# Reading a minibinder interface on DNA polymerase III subunit delta

Our starting design is a 71-residue minibinder that lays two helices against DNA polymerase III subunit delta from Nostocales. Everything said here about structures and binding comes from computational prediction, not measurement.

Target sequence: MPTYLYFGENEFFLTRTIKQLKTHTLDQQWANFNYTEYPPESKETIPQALSDIMTPAVGSGGRLVHLPNSTLLGVCSKEILLQLESILPKIPSTNTLLITNTHKPDARNKSVKLLLESAQVQEFPLIPQWQTEALIQQARTLADEVGVTLTTDAYTVLIDYTGNHTQLIFTELEKLKT

Starting binder: SKESIQIAGLNRAELMIRNPDKLTVEQFEILLIYLKDFKKEYFPDNEELKKELNKKIEKLEEIYEEMKKKQ

The predicted pose of the binder on its target:
Amino acid sequence: MPTYLYFGENEFFLTRTIKQLKTHTLDQQWANFNYTEYPPESKETIPQALSDIMTPAVGSGGRLVHLPNSTLLGVCSKEILLQLESILPKIPSTNTLLITNTHKPDARNKSVKLLLESAQVQEFPLIPQWQTEALIQQARTLADEVGVTLTTDAYTVLIDYTGNHTQLIFTELEKLKT
Amino acid sequence: SKESIQIAGLNRAELMIRNPDKLTVEQFEILLIYLKDFKKEYFPDNEELKKELNKKIEKLEEIYEEMKKKQ
Repeated sequence: MPTYLYFGENEFFLTRTIKQLKTHTLDQQWANFNYTEYPPESKETIPQALSDIMTPAVGSGGRLVHLPNSTLLGVCSKEILLQLESILPKIPSTNTLLITNTHKPDARNKSVKLLLESAQVQEFPLIPQWQTEALIQQARTLADEVGVTLTTDAYTVLIDYTGNHTQLIFTELEKLKT
Repeated sequence: SKESIQIAGLNRAELMIRNPDKLTVEQFEILLIYLKDFKKEYFPDNEELKKELNKKIEKLEEIYEEMKKKQ
């Protein structure tokens, strides 16, 4: 499925997953041309992005069009909704539409309903700071990825220092990899 | 829309004018072929935007010739 909707307040996992998708969809040599980010500040960027995703990639690899924090997830004009509904089943298999948001989108919006039915959806929630055992389990998972093993007491000390800041957890675990 | 696709093509051409060192001579040649084909496919009815794309392609061809001299 060539459409992805990634959202959540855990910026570490959100950013890492975006990078992984870029690596899987883009040829690095052509990425500067085949990756296009459409930031939210311009009202004309959505029609351009939805048209751009229908055009062929240059060279090898695919095209990736990224809409970060997009007003596409809000209340949209009839024209934008019709365009979105029309292009979602027709995106070339070599091309990928990525919509990301730092917050959970409002499922009452028609654009969000269309995307929830059509896209691969993943949420990246921030673990609340008081959920110490969940934070320790997240740290264990990250430690396994890095190749580090800590005692339970060491994980507790780590979480006391980092809180729920997943980037900081990861950085401290990488420092311990020696 | 058709105009949004045309604007996307102009923006891609401008990106390469600004960043010629991002591509090899061979990749630059592939980009020029792509833009000429893109012009043919998507600009048949818009002479003003076609003129703009032609100007950018001419600039890219000049850059390409300079890149070949350094090769």

On the binder's first helix, Ser4 rests against target Gln48, Ile5 against Ser51 and Thr55, and Met16 against Phe33. Binder Arg12 forms a salt bridge with target Asp52 and a hydrogen bond to Thr55, close to the like-charged Arg63.

On the second helix, Gln27 and Ile30 meet target Trp30, Leu31 touches Phe33 and Val58, and Phe38 touches Thr55. Binder Tyr34 lies along target Pro56 and Val58, hydrogen bonding to the Pro56 backbone and to Arg63.

Each mutant carries swaps in the binder and is compared with the parent, the best design so far.

## 1. S1Y

Q: Is S1Y a neutral change as far as binding goes?

A: Yes, it is predicted to be about neutral. At the binder's N-terminus, serine and tyrosine make the same backbone hydrogen bond to target Ser51. A backbone bond needs no particular side chain, which probably explains the indifference. We keep Ser1.

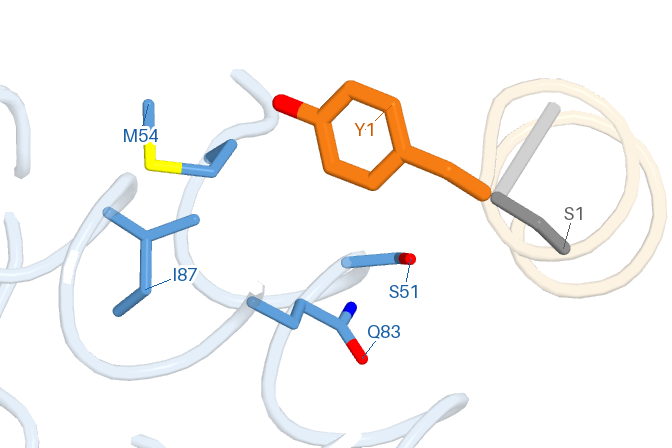
S1Y near target Ser51 and Met54, with the old side chain gray, the new one orange and target residues blue. The close-ups each come from a single predicted structure, whose polar contacts are dashed; the description keeps to bonds found in a majority of the models.

## 2. N11K and N19E

Q: What is the verdict on N11K with N19E: a help, a hindrance, or neither?

A: A large hindrance to predicted binding. Neither binder Asn11, in the first helix, nor Asn19, in the following loop, has a steady target contact, yet with both charged the mutant finds no reliable placement. The contacts do not explain this, and we keep both asparagines.

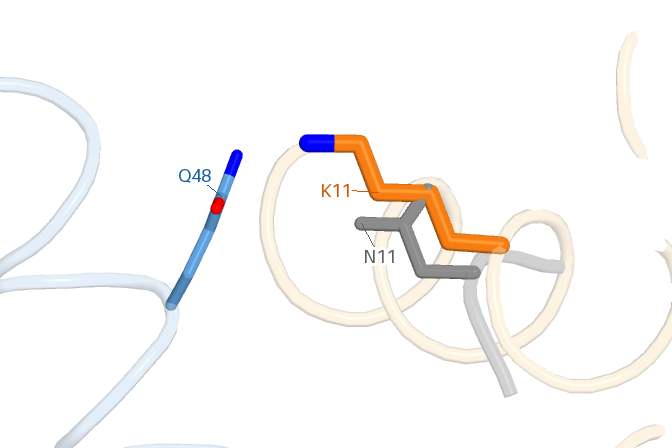
N11K shown with target Gln48.

## 3. Q27M and L31I

Q: Would the Q27M, L31I mutant be a stronger or a weaker candidate?

A: Much stronger, the prediction suggests. On the binder's second helix, Met27 keeps glutamine's contact with target Trp30 and adds Gln29. Ile31 leaves target Phe33 and Val58 for Trp30. Surrounding that broad indole ring with nonpolar side chains plausibly helps, though neither swap can take the credit alone.

Elsewhere, binder Ser4 gains a backbone hydrogen bond to target Gln48. Binder Arg12 now bonds to the target's Pro56 backbone and lies against Arg63, while binder Tyr34 loses its Arg63 bond. This mutant becomes the parent.

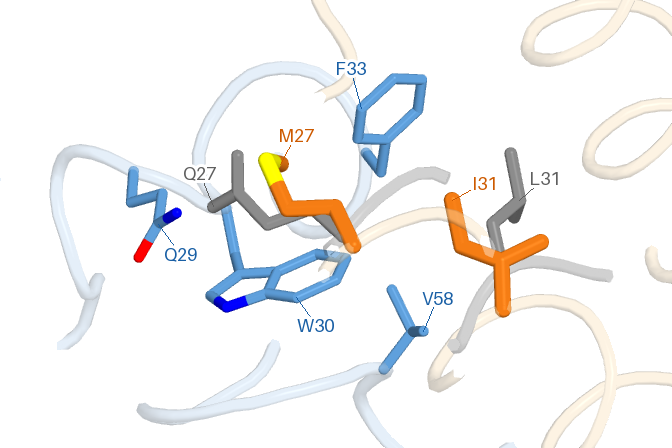
Q27M and L31I beside target Gln29, Trp30, Phe33 and Val58.

## 4. M16L

Q: Does M16L outperform the parent at binding?

A: No, it is predicted to underperform badly. In the parent, binder Met16 spans target Phe33 and Val58, whereas leucine reaches only Phe33. Binder Ala8 also loses its contact with target Asp52, and binder Arg12 its hold on Pro56 and Arg63, although Tyr34 regains its bond there to Arg63. Methionine's longer, flexible chain seems the better fit, and it stays.

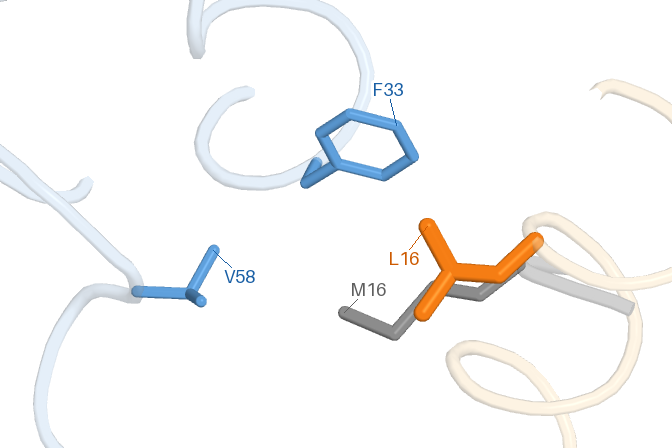
M16L beside target Phe33 and Val58.

## 5. I5F and R12K

Q: Imagine a binder that differs from the parent only by I5F and R12K. How would its affinity compare?

A: Its expected affinity is far lower. Binder Phe5 extends isoleucine's contact with target Ser51 to Met54 and Thr55. Binder Lys12 bonds to the target's Phe33 backbone instead of Pro56, and no longer rests on Arg63, though its charge remains nearby. Binder Ser4 loses its bond to target Gln48. Lysine may poorly replace arginine's flat guanidinium group, or the new ring may be too bulky. Neither swap is kept.

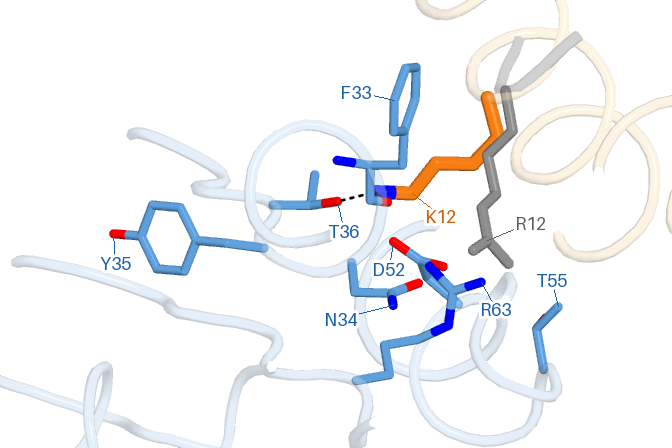
R12K among target Phe33, Asp52, Thr55 and Arg63.

## 6. Y34P

Q: Does Y34P tend to improve or spoil binding?

A: It spoils predicted binding severely. Binder Tyr34 covers target Pro56 and Val58 and bonds to the Pro56 backbone. With proline, no dependable bound arrangement emerges. Proline lacks both the aromatic ring and the hydroxyl, and may also kink the second helix. The parent stands.

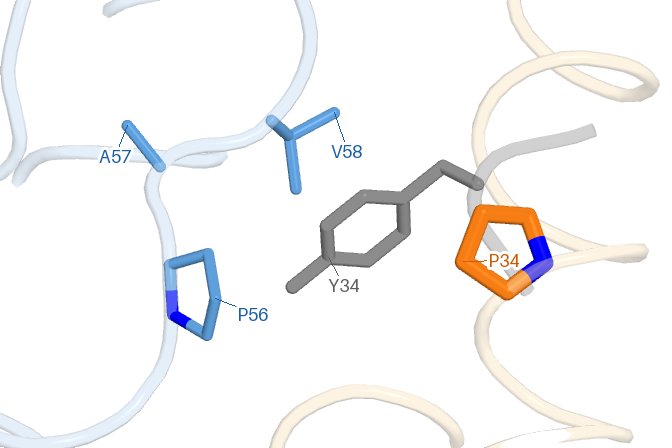
Y34P beside target Pro56, Ala57 and Val58.

## 7. R12G and M27I

Q: Is R12G with M27I a neutral change for binding?

A: No, the pair is computed to be highly detrimental, and the binder cannot be placed with confidence. Glycine removes the side chain that reaches target Pro56 and Arg63, and can loosen a helix. Isoleucine shortens the one that meets target Gln29 and Trp30. Either could be responsible, and both are dropped.

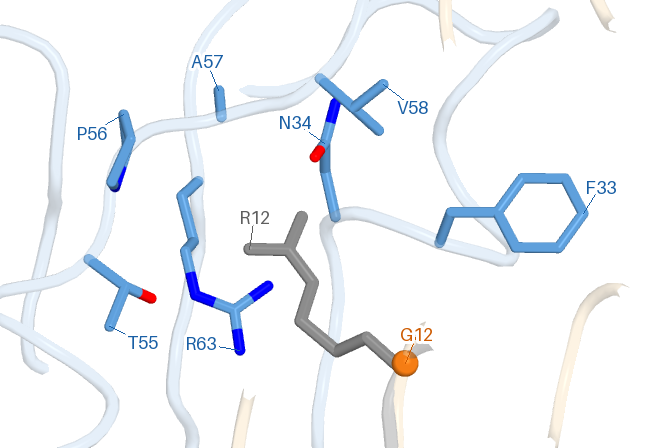
R12G near target Pro56 and Arg63, with the mutant laid onto the parent's pose.

## 8. I31M

Q: Is I31M a help, a hindrance, or neither?

A: A major hindrance, by prediction. Binder Met31 keeps isoleucine's contact with target Trp30 and adds Phe33 and Val58. However, binder Ser4 loses its bond to target Gln48, and binder Arg12 no longer leans on Arg63. The longer chain may disturb how the first helix sits, so touching more of the target need not help. Ile31 stays.

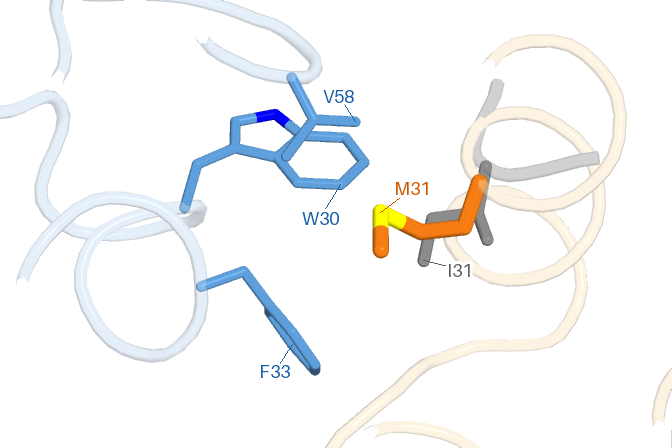
I31M beside target Trp30, Phe33 and Val58.

## 9. A8T and R12N

Q: Would the A8T, R12N mutant be a stronger or a weaker candidate?

A: Far weaker, the model suggests. Binder Thr8 keeps alanine's contact with target Asp52 and adds a hydrogen bond to it, while binder Ile31 picks up target Phe33. But binder Asn12 loses arginine's Pro56 bond and only grazes target Phe33, Val58 and Arg63. Lost reach is a plausible cause, although this pair cannot separate the swaps. We keep the parent.

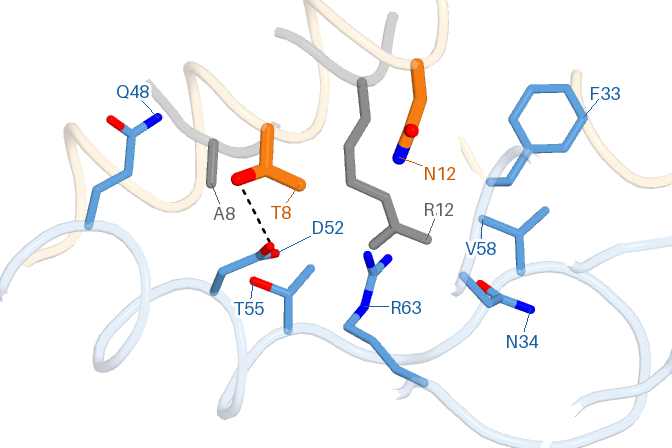
R12N and A8T near target Phe33, Asp52, Val58 and Arg63.

## 10. Y34V

Q: Does Y34V outperform the parent?

A: No, its predicted binding falls far short, with no trustworthy docked structure. Valine is nonpolar but short, and has no hydroxyl to offer the target's Pro56 backbone. Since it fares poorly without proline's kink, losing tyrosine's ring and hydrogen bond could explain both results. Binder Tyr34 stays.

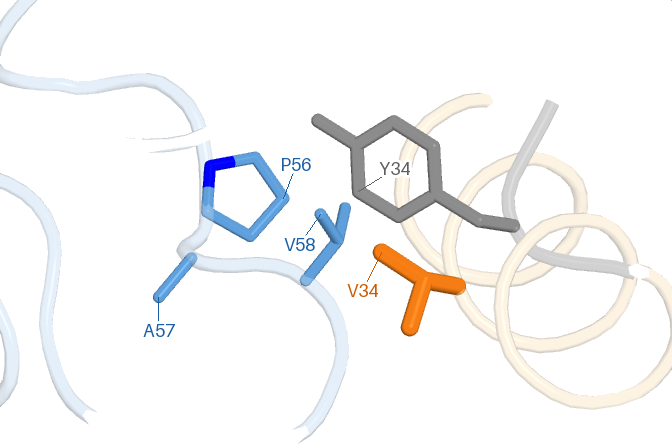
Y34V beside target Pro56, Ala57 and Val58.

## 11. R12N

Q: Imagine the parent with R12N alone. How would its affinity compare?

A: Its predicted affinity is much lower. Binder Asn12 bonds to the target's Pro56 backbone and Arg63 and touches Val58, but the binder shifts. Its Ala8, Asn11 and Arg18 now meet target Pro56, Thr55 and Asp52 respectively, while its Ser1, Ser4 and Ile5 let go of target Ser51 and Gln48.

Removing the like-charge pairing thus brings no net benefit. Arginine's length apparently lets it reach the target while the start of the helix stays seated. Arg12 remains.

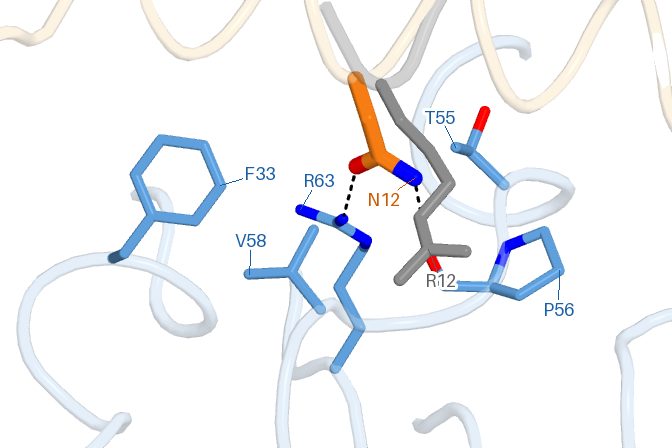
R12N near target Pro56, Val58 and Arg63, with the parent laid onto the new pose.

## 12. I30F and Y34W

Q: Does I30F with Y34W tend to improve or spoil binding?

A: It tends to spoil it, with a clear but more moderate predicted loss. Binder Phe30 touches target Trp30, as isoleucine does. Binder Trp34 still covers target Pro56 and Val58, adds Ala57, and moves the hydrogen bond from the Pro56 backbone to that of Ala57. Keeping an aromatic donor may be why it fares better than proline or valine, but we cannot tell which swap causes the loss. Neither is kept.

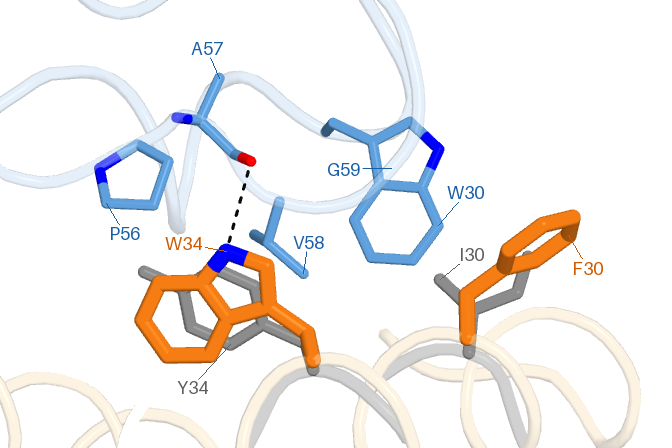
Y34W and I30F beside target Trp30, Pro56, Ala57 and Val58.

## 13. I31E

Q: Is I31E neutral as far as binding goes?

A: No, it is predicted to be very detrimental. Binder Ile31 sits against target Trp30, whereas the glutamate mutant has no convincing bound position. Burying a carboxylate against this nonpolar patch would probably cost water contacts with little in return. The parent is unchanged.

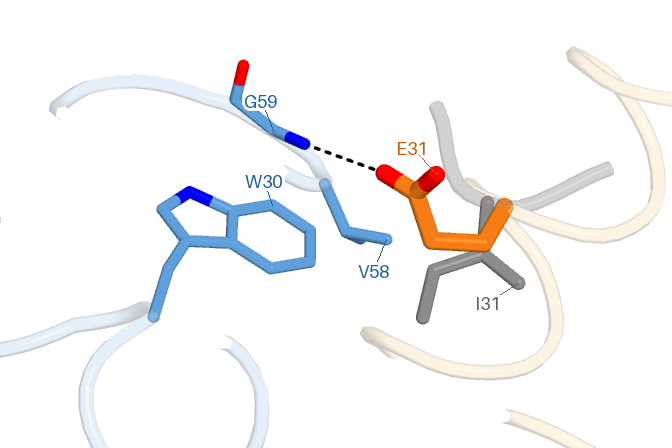
I31E near target Trp30, Val58 and Gly59.

## 14. A8V

Q: What is the verdict on A8V: a help, a hindrance, or neither?

A: A large help to computed binding. Binder Ala8 touches only target Asp52, while valine also reaches Gln48, and binder Tyr42 gains contact with target Thr55. The gain comes despite lost hydrogen bonds from binder Ser1, Ser4 and Arg12 to target Ser51, Gln48 and Pro56. Valine's extra methyl groups likely fill space against the target helix, since even polar residues offer carbon atoms to pack against. This mutant becomes the parent.

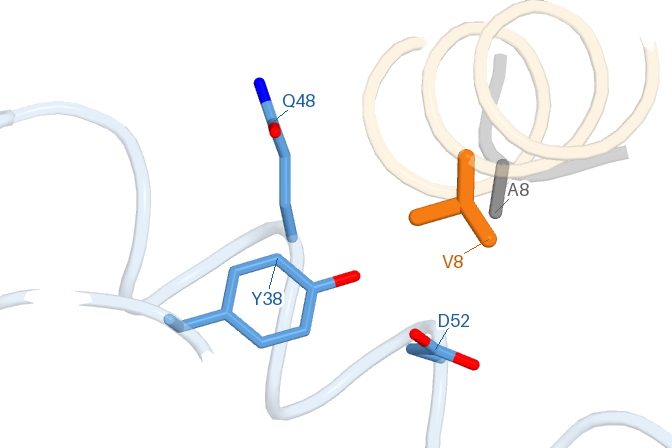
A8V beside target Tyr38, Gln48 and Asp52.

## 15. V8A and L15I

Q: Would the V8A, L15I mutant be a stronger or a weaker candidate?

A: Much weaker, according to the prediction. Binder Ala8 keeps target Asp52 but gives up Gln48, and binder Tyr42 leaves target Thr55. At binder position 15, isoleucine touches target Phe33 just as leucine does. Undoing the valine could account for the drop, so L15I's own effect is uncertain. We keep Val8 and Leu15.

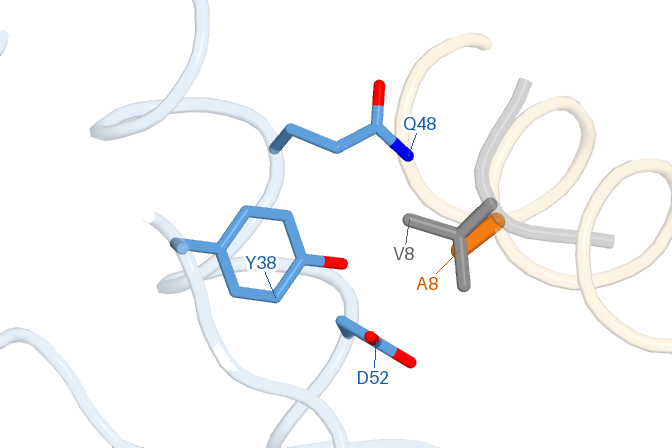
V8A beside target Tyr38, Gln48 and Asp52.

## What this target wants from a binder

The best design comes from mutant 14 and carries A8V, Q27M and L31I. It is predicted to bind far better than the starting design, with a confidently modelled interface.

Final binder: SKESIQIVGLNRAELMIRNPDKLTVEMFEIILIYLKDFKKEYFPDNEELKKELNKKIEKLEEIYEEMKKKQ

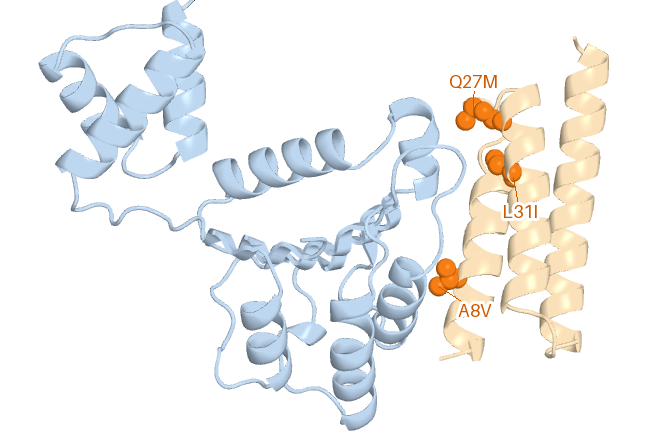
The whole final complex, with the target pale blue, the binder pale orange and side chains that differ from the start as orange spheres.

The predictions favor nonpolar cover for the target's exposed aromatics. Binder Met27, Ile30 and Ile31 surround target Trp30, while binder Leu15, Met16 and Leu23 meet target Phe33. Shape matters, with flexible methionine preferred at binder position 16 and branched isoleucine at 31.

Along the target helix bearing Gln48, Ser51 and Asp52, they favor a compact valine at binder position 8, alongside Ser4 and Ile5. At position 12 they favor a long arginine, which in the final model forms a salt bridge with target Asp52 and bonds to Thr55, despite nearby Arg63.

On the target loop from Thr55 to Val58, they favor binder Tyr34, with its ring and its hydrogen bond to the Pro56 backbone, while binder Phe38 and Tyr42 cover Thr55.

They disfavor shortening binder residues 8, 12 or 16, removing the ring at 34, placing methionine or glutamate at 31, and charging 11 and 19 together. Extra contacts alone do not ensure better predicted binding.